# Exploring a minibinder interface with Schistosoma mansoni cathepsin C

Target, cathepsin C from Schistosoma mansoni: LPLEFDWTSPPDGSRSPVTPIRNQGICGSCYASPSAAALEARIRLVSNFSEQPILSPQTVVDCSPYSEGCNGGFPFLIAGKYGEDFGLPQKIVIPYTGEDTGKCTVSKNCTRYYTTDYSYIGGYYGATNEKLMQLELISNGPFPVGFEVYEDFQFYKEGIYHHTTVQTDHYNFNPFELTNHAVLLVGYGVDKLSGEPYWKVKNSWGVEWGEQGYFRILRGTDECGVESLGVRFDPVL

Starting minibinder, 72 residues: EEEFKSLEEAKEKLKESYDDPEKFEKDFERAKEQLKKQFGDDDDDVKKTLRRLRQMLLIIKDQEKNRKRRRR

The predicted pose of the binder on its target:
């Protein structure tokens, strides 16, 4: 495994498959944004950029029977199950509004992008770990992860984040309390000055937040649960 | 008469069954009825918790179906 890898700036100098930063607004649609972004990236990679859709998280908010609109969801059920069962249409069909209207207005005649062979990395809920995440990232592209947002994360501006609470270690795995936010894993590396390993992560809180919409988080210790709930899938071309 | 003292108690009981999809579904339906009786249908914390638990049930059942399919 290389010491670092960053899909936003691939080491071979090739084009980045990572699409622009989104802003979910006040809608609790954090599960939909990284699901769309992961599929966008993986489609670009698998198609060698012959297909470059920008997908519609709003369609997930409005239409998915596997999630709760602006009231939450899991990427597994969107990048996985919803992508397999229904497919995601492009943003131009339903642009993002961040409102939960309760109505699904997407036409069945629009182009949809499907997923297949989805699972949690490691094989089941909670089985994800650091090495498997590095292998999945390099082999197949960016993917959604969950993590627990604590109060101190609200003040993140730059650097490698780690939560200051002593008991961030998960002695007894608890899948119901592990994570409350979903984001897109796009890279990893080691800080040159501190030697700290990190993940590079695409958030959905706009470009003004964090490091131009991204953040870095400590790698190797399941910081805030970030190495517990990674979701892999294959795009269907 | 009251079956759950708190929302946290209901969550703890459901954690005991999360690795068994059929048991989890039965426990979820019992917890749903008990929480609605004790706190009402419109309690925001109860609604949020039930939505999250319902989604967990979908994940658990879907994973079991996919795991069996892949092993064959």
């Amino acid at each position: 495994l290389p010491l670092e890898f960053d899909w936003t700036s691939p080491p071979d100098g090739s084009r980045s498959p990572v699409t622009p930063i989104r802003n979910q607004g006040i809608c609790g649609s954090c599960y939909a944004s990284p699901s769309a972004a992961a599929l966008e990236a993986r489609i670009r990679l698998v198609s060698n950029f012959s297909e470059q859709p920008i997908l519609s998280p709003q369609t997930v908010v409005d239409c998915s029977p596997y999630s709760e609109g602006c009231n939450g969801g899991f990427p597994f059920l969107i990048a996985g199950k919803y992508g397999e069962d229904f497919g995601l249409p492009q943003k131009i069909v339903i642009p993002y509004t961040g409102e939960d209207t309760g109505k699904c207005t997407v036409s069945k005649n629009c182009t949809r992008y499907y997923t297949t062979d989805y699972s949690y990395i490691g094989g089941y809920y909670g089985a994800t770990n650091e090495k498997l995440m590095q292998l999945e990232l390099i082999s197949n592209g960016p993917f959604p992860v969950g993590f627990e947002v604590y109060e101190d994360f609200q003040f993140y501006k730059e650097g490698i984040y780690h939560h200051t609470t002593v008991q961030t270690d998960h002695y007894n795995f608890n899948p119901f309390e592990l994570t409350n936010h979903a984001v897109l894993l796009v890279g990893y590396g080691v800080d040159k000055l501190s030697g700290e390993p990190y993940w590079k992560v695409k958030n959905s809180w706009g470009v003004e937040w964090g490091e131009q919409g991204y953040f870095r988080i400590l790698r190797g210790t399941d910081e805030c649960g970030v190495e517990s709930l990674g979701v892999r899938f294959d795009p269907v071309l | 008469e009251e079956e759950f003292k708190s929302l946290e108690e209901a969550k703890e009981k459901l954690k005991e069954s999360y690795d068994d999809p059929e048991k989890f579904e039965k426990d979820f339906e019992r917890a749903k009825e008990q929480l609605k009786k004790q706190f009402g249908d419109d309690d925001d914390d109860v609604k949020k918790t039930l939505r999250r638990l319902r989604q967990m049930l979908l994940i658990i059942k879907d994973q079991e179906k996919n795991r069996k399919r892949r092993r064959r």

The target site is rich in aromatic and nonpolar residues, including Phe74, Phe76, Leu77, Tyr118, Tyr125 and Phe176, alongside charged ones such as Glu68, Lys81 and Glu177. The binder meets it mainly through helix 3, with further contacts from helix 1 and the following loop.

None of these binders has been made or assayed, so all structures and outcomes are predictions. Each mutant is built on, and compared with, the parent sequence, meaning the best design so far. Mutations are always in the binder.

## 1. Arg51 to Lys and Ile59 to Glu

On helix 3, Arg51 rests against target Glu68 and Asn71, and Ile59 against target Phe74, Phe76, Leu77 and Tyr125. What do lysine and glutamate do in their places?

Prediction: The modelled interface deteriorates sharply, and no reliable binding pose emerges. A charge among nonpolar side chains is the likeliest cause, since burying it strips away its water.

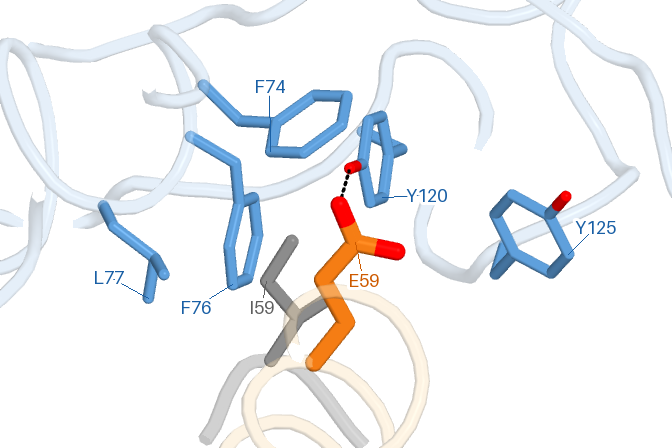
Ile59 to Glu near target Phe74, Phe76 and Leu77, with the old side chain gray, the new one orange and target residues blue. In every panel, a dashed line is a polar contact in that particular model; some don't hold up in repeat predictions, and the text doesn't count them.

## 2. Tyr18 to Lys, Ile59 to Trp and Arg67 to Trp

Loop residue Tyr18 contacts target Pro175 and Phe176, Ile59 occupies its nonpolar patch, and Arg67 on helix 3 grazes target Tyr124. How does this triple mutant fare?

Prediction: There is a large deterioration, and the binder's placement becomes uncertain. Tryptophan may be too bulky at position 59, though the other mutations could contribute.

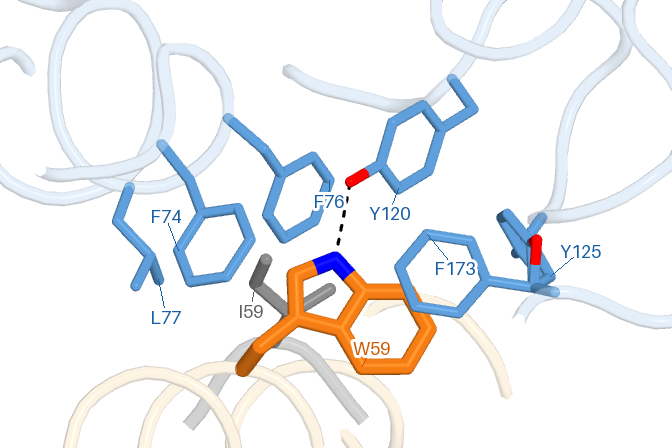
Ile59 to Trp among target Phe74, Phe76, Leu77 and Tyr125.

## 3. Gln55 to Tyr and Asn66 to Trp

Along helix 3, Gln55 leans on target Phe74, while Asn66 scarcely reaches target Tyr118. What happens when both become aromatic?

Prediction: The modelled interface deteriorates. Without a dependable pose, contacts cannot explain why.

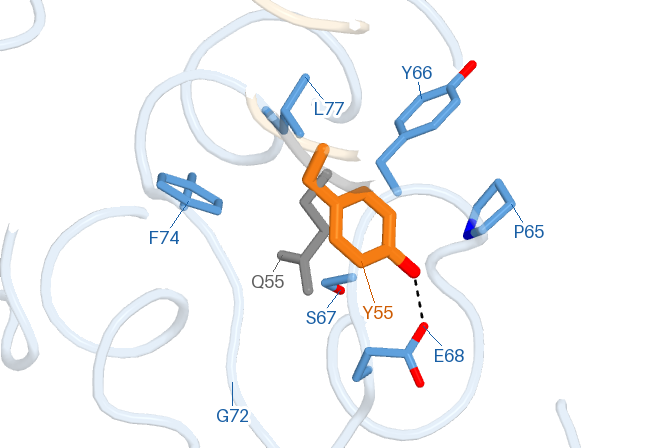
Gln55 to Tyr near target Glu68, Phe74 and Leu77.

## 4. Leu14 to Met and Gln63 to Trp

Leu14 on helix 1 brushes target Phe176. Gln63 on helix 3 contacts target Phe76, Tyr124 and Tyr125, hydrogen bonding to the Tyr125 backbone. What follows from replacing both?

Prediction: This mutant's modelled interface deteriorates. Met14 settles against target Phe176, while Trp63 lies on target Gly123 and Tyr124, giving up Phe76 and Tyr125. The large ring probably fits poorly where glutamine sits.

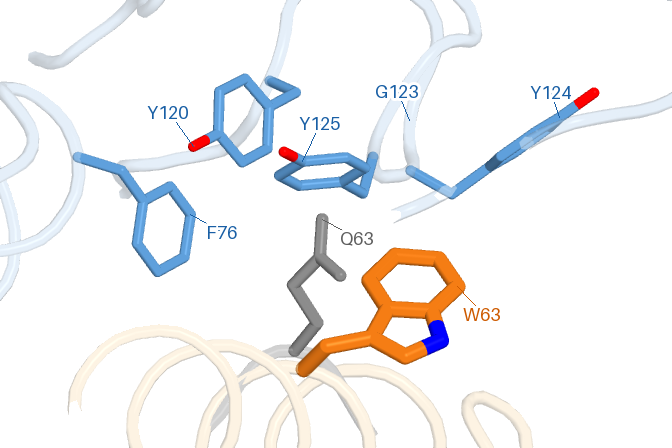
Gln63 to Trp beside target Gly123, Tyr124 and Tyr125.

## 5. Arg54 to Ile, Gln55 to His and Gln63 to Tyr

Arg54 on helix 3 forms a salt bridge with target Glu68, while Gln55 and Gln63 meet target rings including Phe74 and Tyr125, respectively. What if all three change?

Prediction: The modelled interface deteriorates greatly, with no trustworthy pose. The loss of the positive charge or added bulk at position 63 could be responsible.

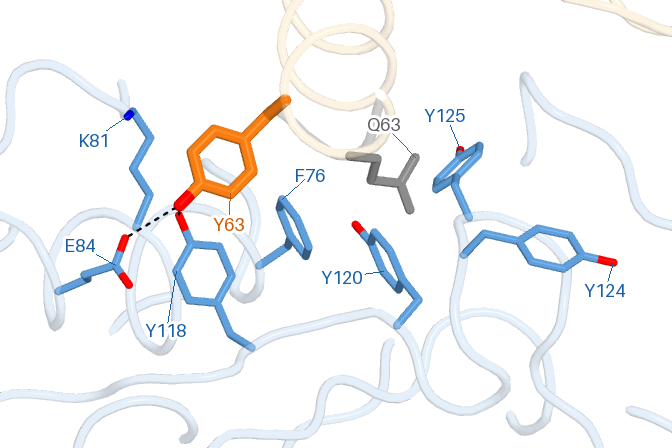
Gln63 to Tyr near target Phe76, Tyr124 and Tyr125.

## 6. Arg54 to Leu and Arg69 to His

Arg54 pairs with target Glu68, whereas Arg69, late in helix 3, only skims target Glu84. How does the interface respond to replacing these arginines?

Prediction: It deteriorates in the model, and the pose is unresolved. Both mutants lacking Arg54 fare worse, suggesting that its salt bridge matters, although neither isolates it.

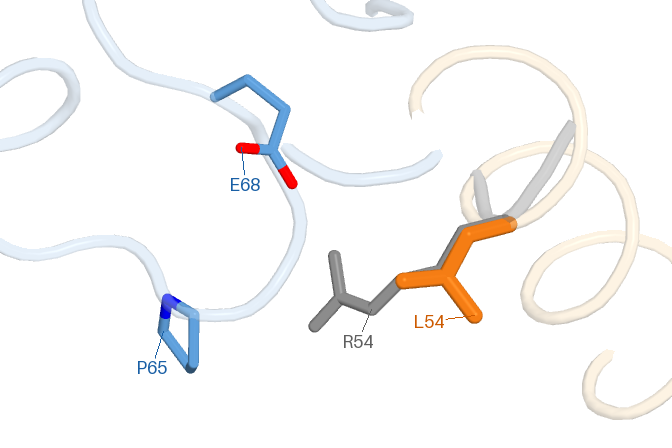
Arg54 to Leu beside target Pro65 and Glu68.

## 7. Tyr18 to Met and Arg51 to Phe

Tyr18 touches target Pro175 and Phe176, and Arg51 touches target Glu68 and Asn71. What do nonpolar replacements bring?

Prediction: The modelled interface holds about level, so the starting design remains the parent sequence. Met18 meets target Tyr125 and Phe176, and Phe51 meets target Ser67 and Glu68. Binder Arg54 loses its salt bridge, perhaps offsetting any gain.

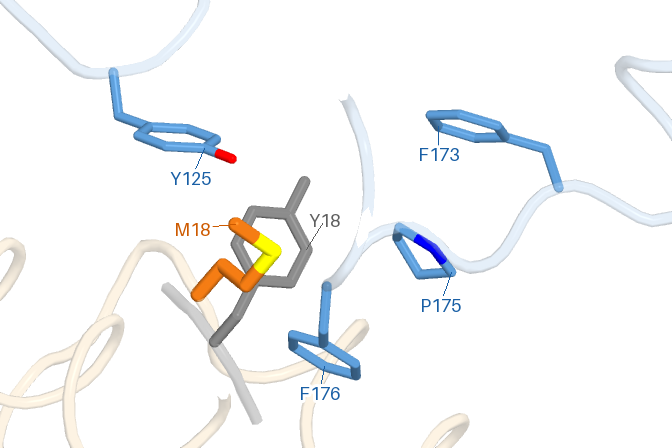
Tyr18 to Met near target Tyr125, Pro175 and Phe176.

## 8. Lys11 to Tyr, Tyr18 to Met and Arg52 to Phe

Lys11 on helix 1 hardly reaches target Glu177, and Tyr18 rests on target Pro175 and Phe176. Arg52 on helix 3 contacts target Phe74 and hydrogen bonds to the target backbone at Phe176 and Thr179. What is the combined effect of replacing them?

Prediction: The modelled interface improves, and this mutant becomes the parent sequence. The binder shifts, placing Tyr11 on target Phe173, Met18 on target Tyr125, and Phe52 on target Phe74 and Thr179. Aromatic packing at position 52 may outweigh the lost hydrogen bonds, but no single mutation can be credited.

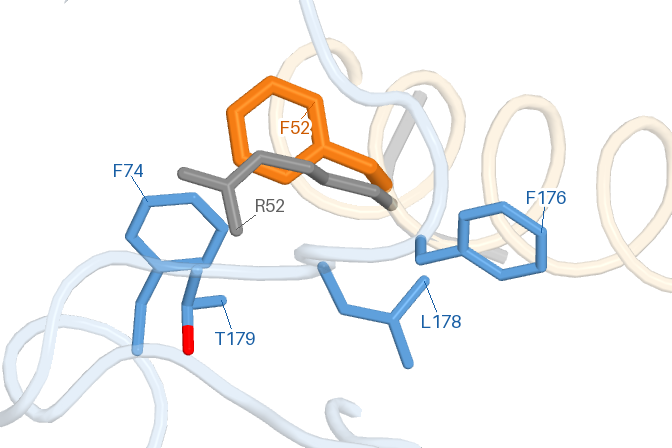
Arg52 to Phe among target Phe74, Phe176 and Thr179.

## 9. Asp62 to Ala and Asn66 to Gln

Asp62 on helix 3 contacts target Phe76, hydrogen bonds to target Tyr118 and forms a salt bridge with target Lys81. Asn66 just grazes that tyrosine. What comes of shortening one side chain and lengthening the other?

Prediction: A slight improvement in the modelled interface carries both mutations forward. Ala62 still touches target Phe76 and Tyr118, while Gln66 lies against Tyr118 and hydrogen bonds to its backbone. Longer reach, or removing a charge beside aromatic rings, may compensate for the lost polar contacts.

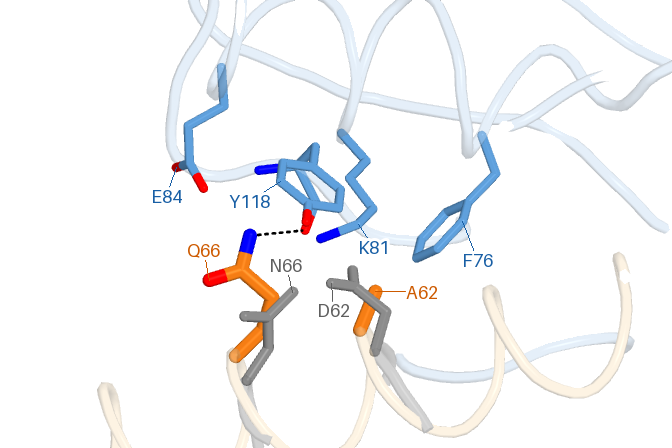
Asp62 to Ala and Asn66 to Gln near target Phe76, Lys81 and Tyr118.

## 10. Gln63 to Met and Gln66 to Met

These glutamines hydrogen bond to the target backbone, Gln63 at Tyr125 and Gln66 at Tyr118. How do methionines compare?

Prediction: The modelled interface is essentially unchanged, and the parent sequence stays. Met63 contacts target Phe76, Tyr124 and Tyr125, and Met66 contacts target Tyr118. Packing by similarly sized side chains seems to substitute for the hydrogen bonds.

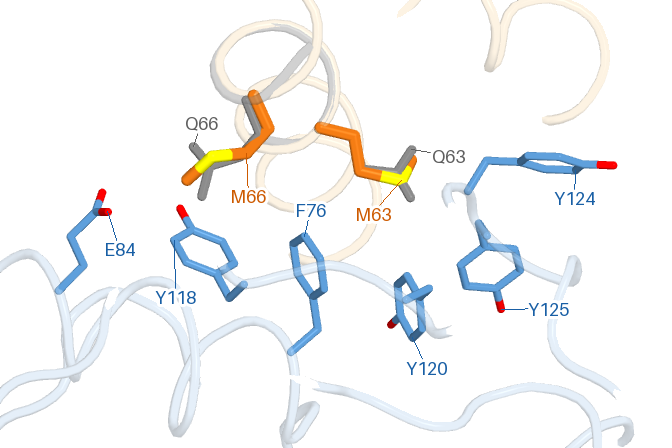
Gln63 to Met and Gln66 to Met beside target Tyr118, Tyr124 and Tyr125.

## 11. Tyr11 to Lys and Arg51 to Lys

Tyr11 now sits against target Pro175, and Arg51 against target Glu68 and Asn71. What does lysine do at both positions?

Prediction: The modelled interface improves, and both lysines join the parent sequence. The restored Lys11 forms a salt bridge with target Glu177, Lys51 keeps contact with target Glu68, and binder Lys15, Met18 and Phe24 gather on target Phe176. The charge pair and added packing plausibly explain the gain. Tolerance of Lys51 here also points toward Glu59 as the problem in mutant 1.

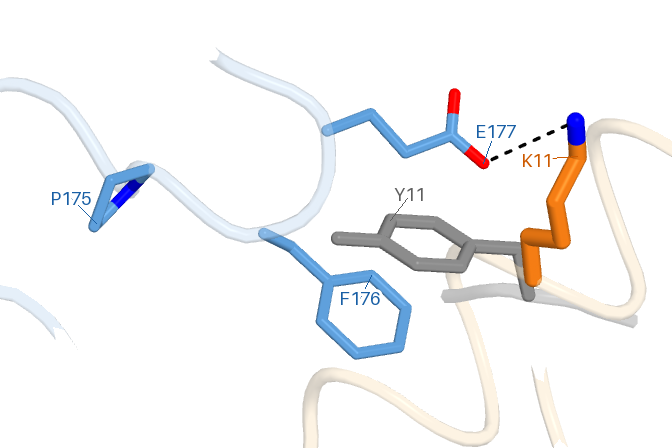
Tyr11 to Lys beside target Pro175, Phe176 and Glu177.

## 12. Leu7 to Ile and Gln63 to Glu

Leu7 on helix 1 has no lasting target contact. Gln63 touches target Tyr124 and hydrogen bonds to the backbone of target Tyr125. Do these similarly sized replacements matter?

Prediction: Little changes in the modelled interface, and neither mutation is kept. Ile7 likewise finds no steady partner. Glu63 retains the hydrogen bond and contacts target Phe76, Tyr124 and Tyr125, suggesting that shape matters more than charge here.

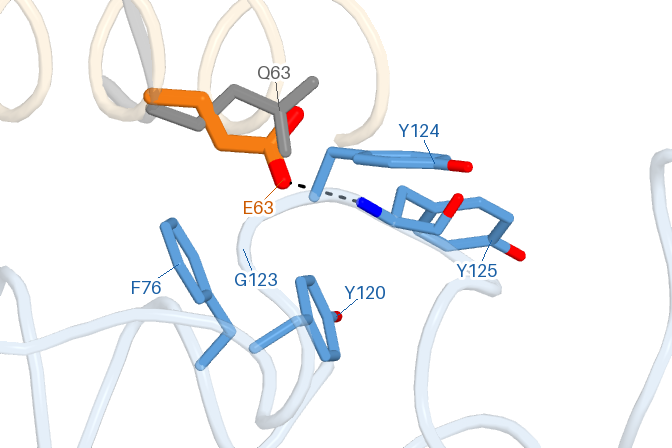
Gln63 to Glu near target Phe76, Tyr124 and Tyr125.

## 13. Met56 to Ile and Ala62 to Phe

On helix 3, Met56 lies against target Tyr125 and Phe176, and Ala62 against target Phe76 and Tyr118. What do a branched side chain and a ring do here?

Prediction: The modelled interface deteriorates. Ile56 adds contact with target Phe74, while Phe62 leaves target Tyr118 and meets target Tyr66, Phe76, Leu77 and Lys81. Binder Lys11 loses its salt bridge, so the altered packing may disturb how the binder sits.

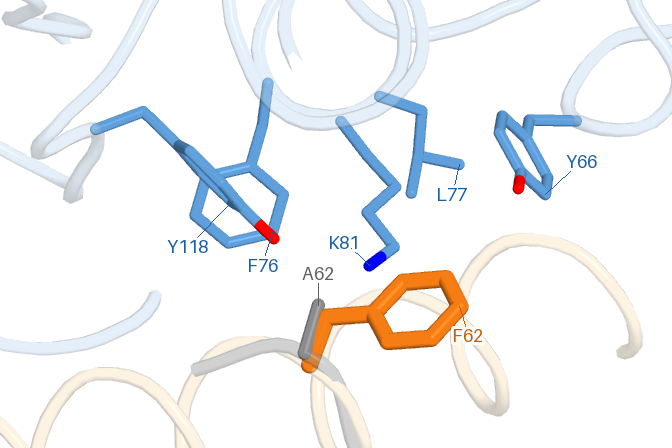
Ala62 to Phe among target Tyr66, Phe76, Leu77 and Lys81.

## 14. Phe52 to Arg and Gln66 to Asn

Phe52 now contacts target Phe74, Phe176 and Glu177, and Gln66 rests on target Tyr118. What happens when both starting residues return?

Prediction: With these reversions the modelled interface deteriorates, so the parent sequence stands. Arg52 keeps target Phe74 and Phe176 but loses Glu177, and Asn66 trades packing on target Tyr118 for a hydrogen bond to its backbone. Phe52 and Gln66 probably pack better on these rings, though their separate contributions remain unknown.

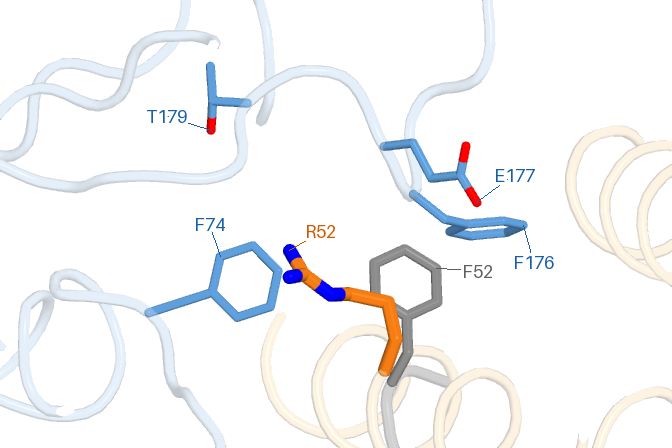
Phe52 to Arg near target Phe74, Phe176 and Glu177.

## What the target wants from a binder

The best design overall is mutant 11: EEEFKSLEEAKEKLKESMDDPEKFEKDFERAKEQLKKQFGDDDDDVKKTLKFLRQMLLIIKAQEKQRKRRRR

It carries Tyr18 to Met, Arg51 to Lys, Arg52 to Phe, Asp62 to Ala and Asn66 to Gln. Its modelled interface is greatly improved over the start and is predicted with moderate confidence.

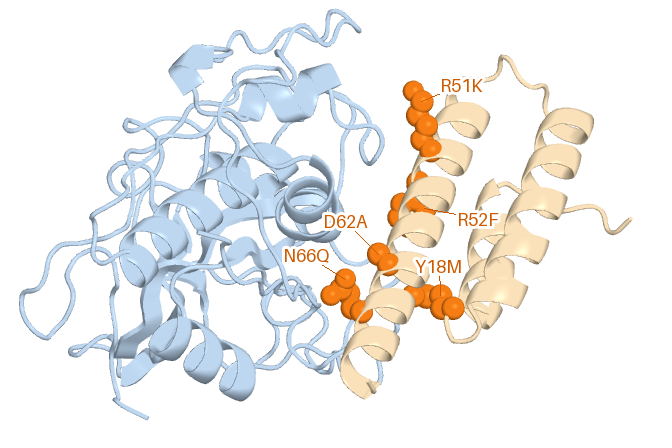
The final complex, with the target pale blue, the binder pale orange and side chains that differ from the start as orange spheres.

The predictions favor a nonpolar center on helix 3, with Ile59 against target Phe74, Phe76, Leu77 and Tyr125, and Phe52 against target Phe74 and Phe176. Binder Met18 and Met56 cover target Tyr125 and Phe176. Around this center they favor positive side chains, with Lys11 facing target Glu177 and both Lys51 and Arg54 facing target Glu68.

A small alanine suits binder position 62, while position 63 accepts glutamine, glutamate or methionine, and position 66 glutamine or methionine. Because mutations come in groups, the cautions are inferences: the predictions favor retaining Arg54, keeping charge out of position 59, and avoiding large rings at binder positions 55, 59, 62, 63 and 66.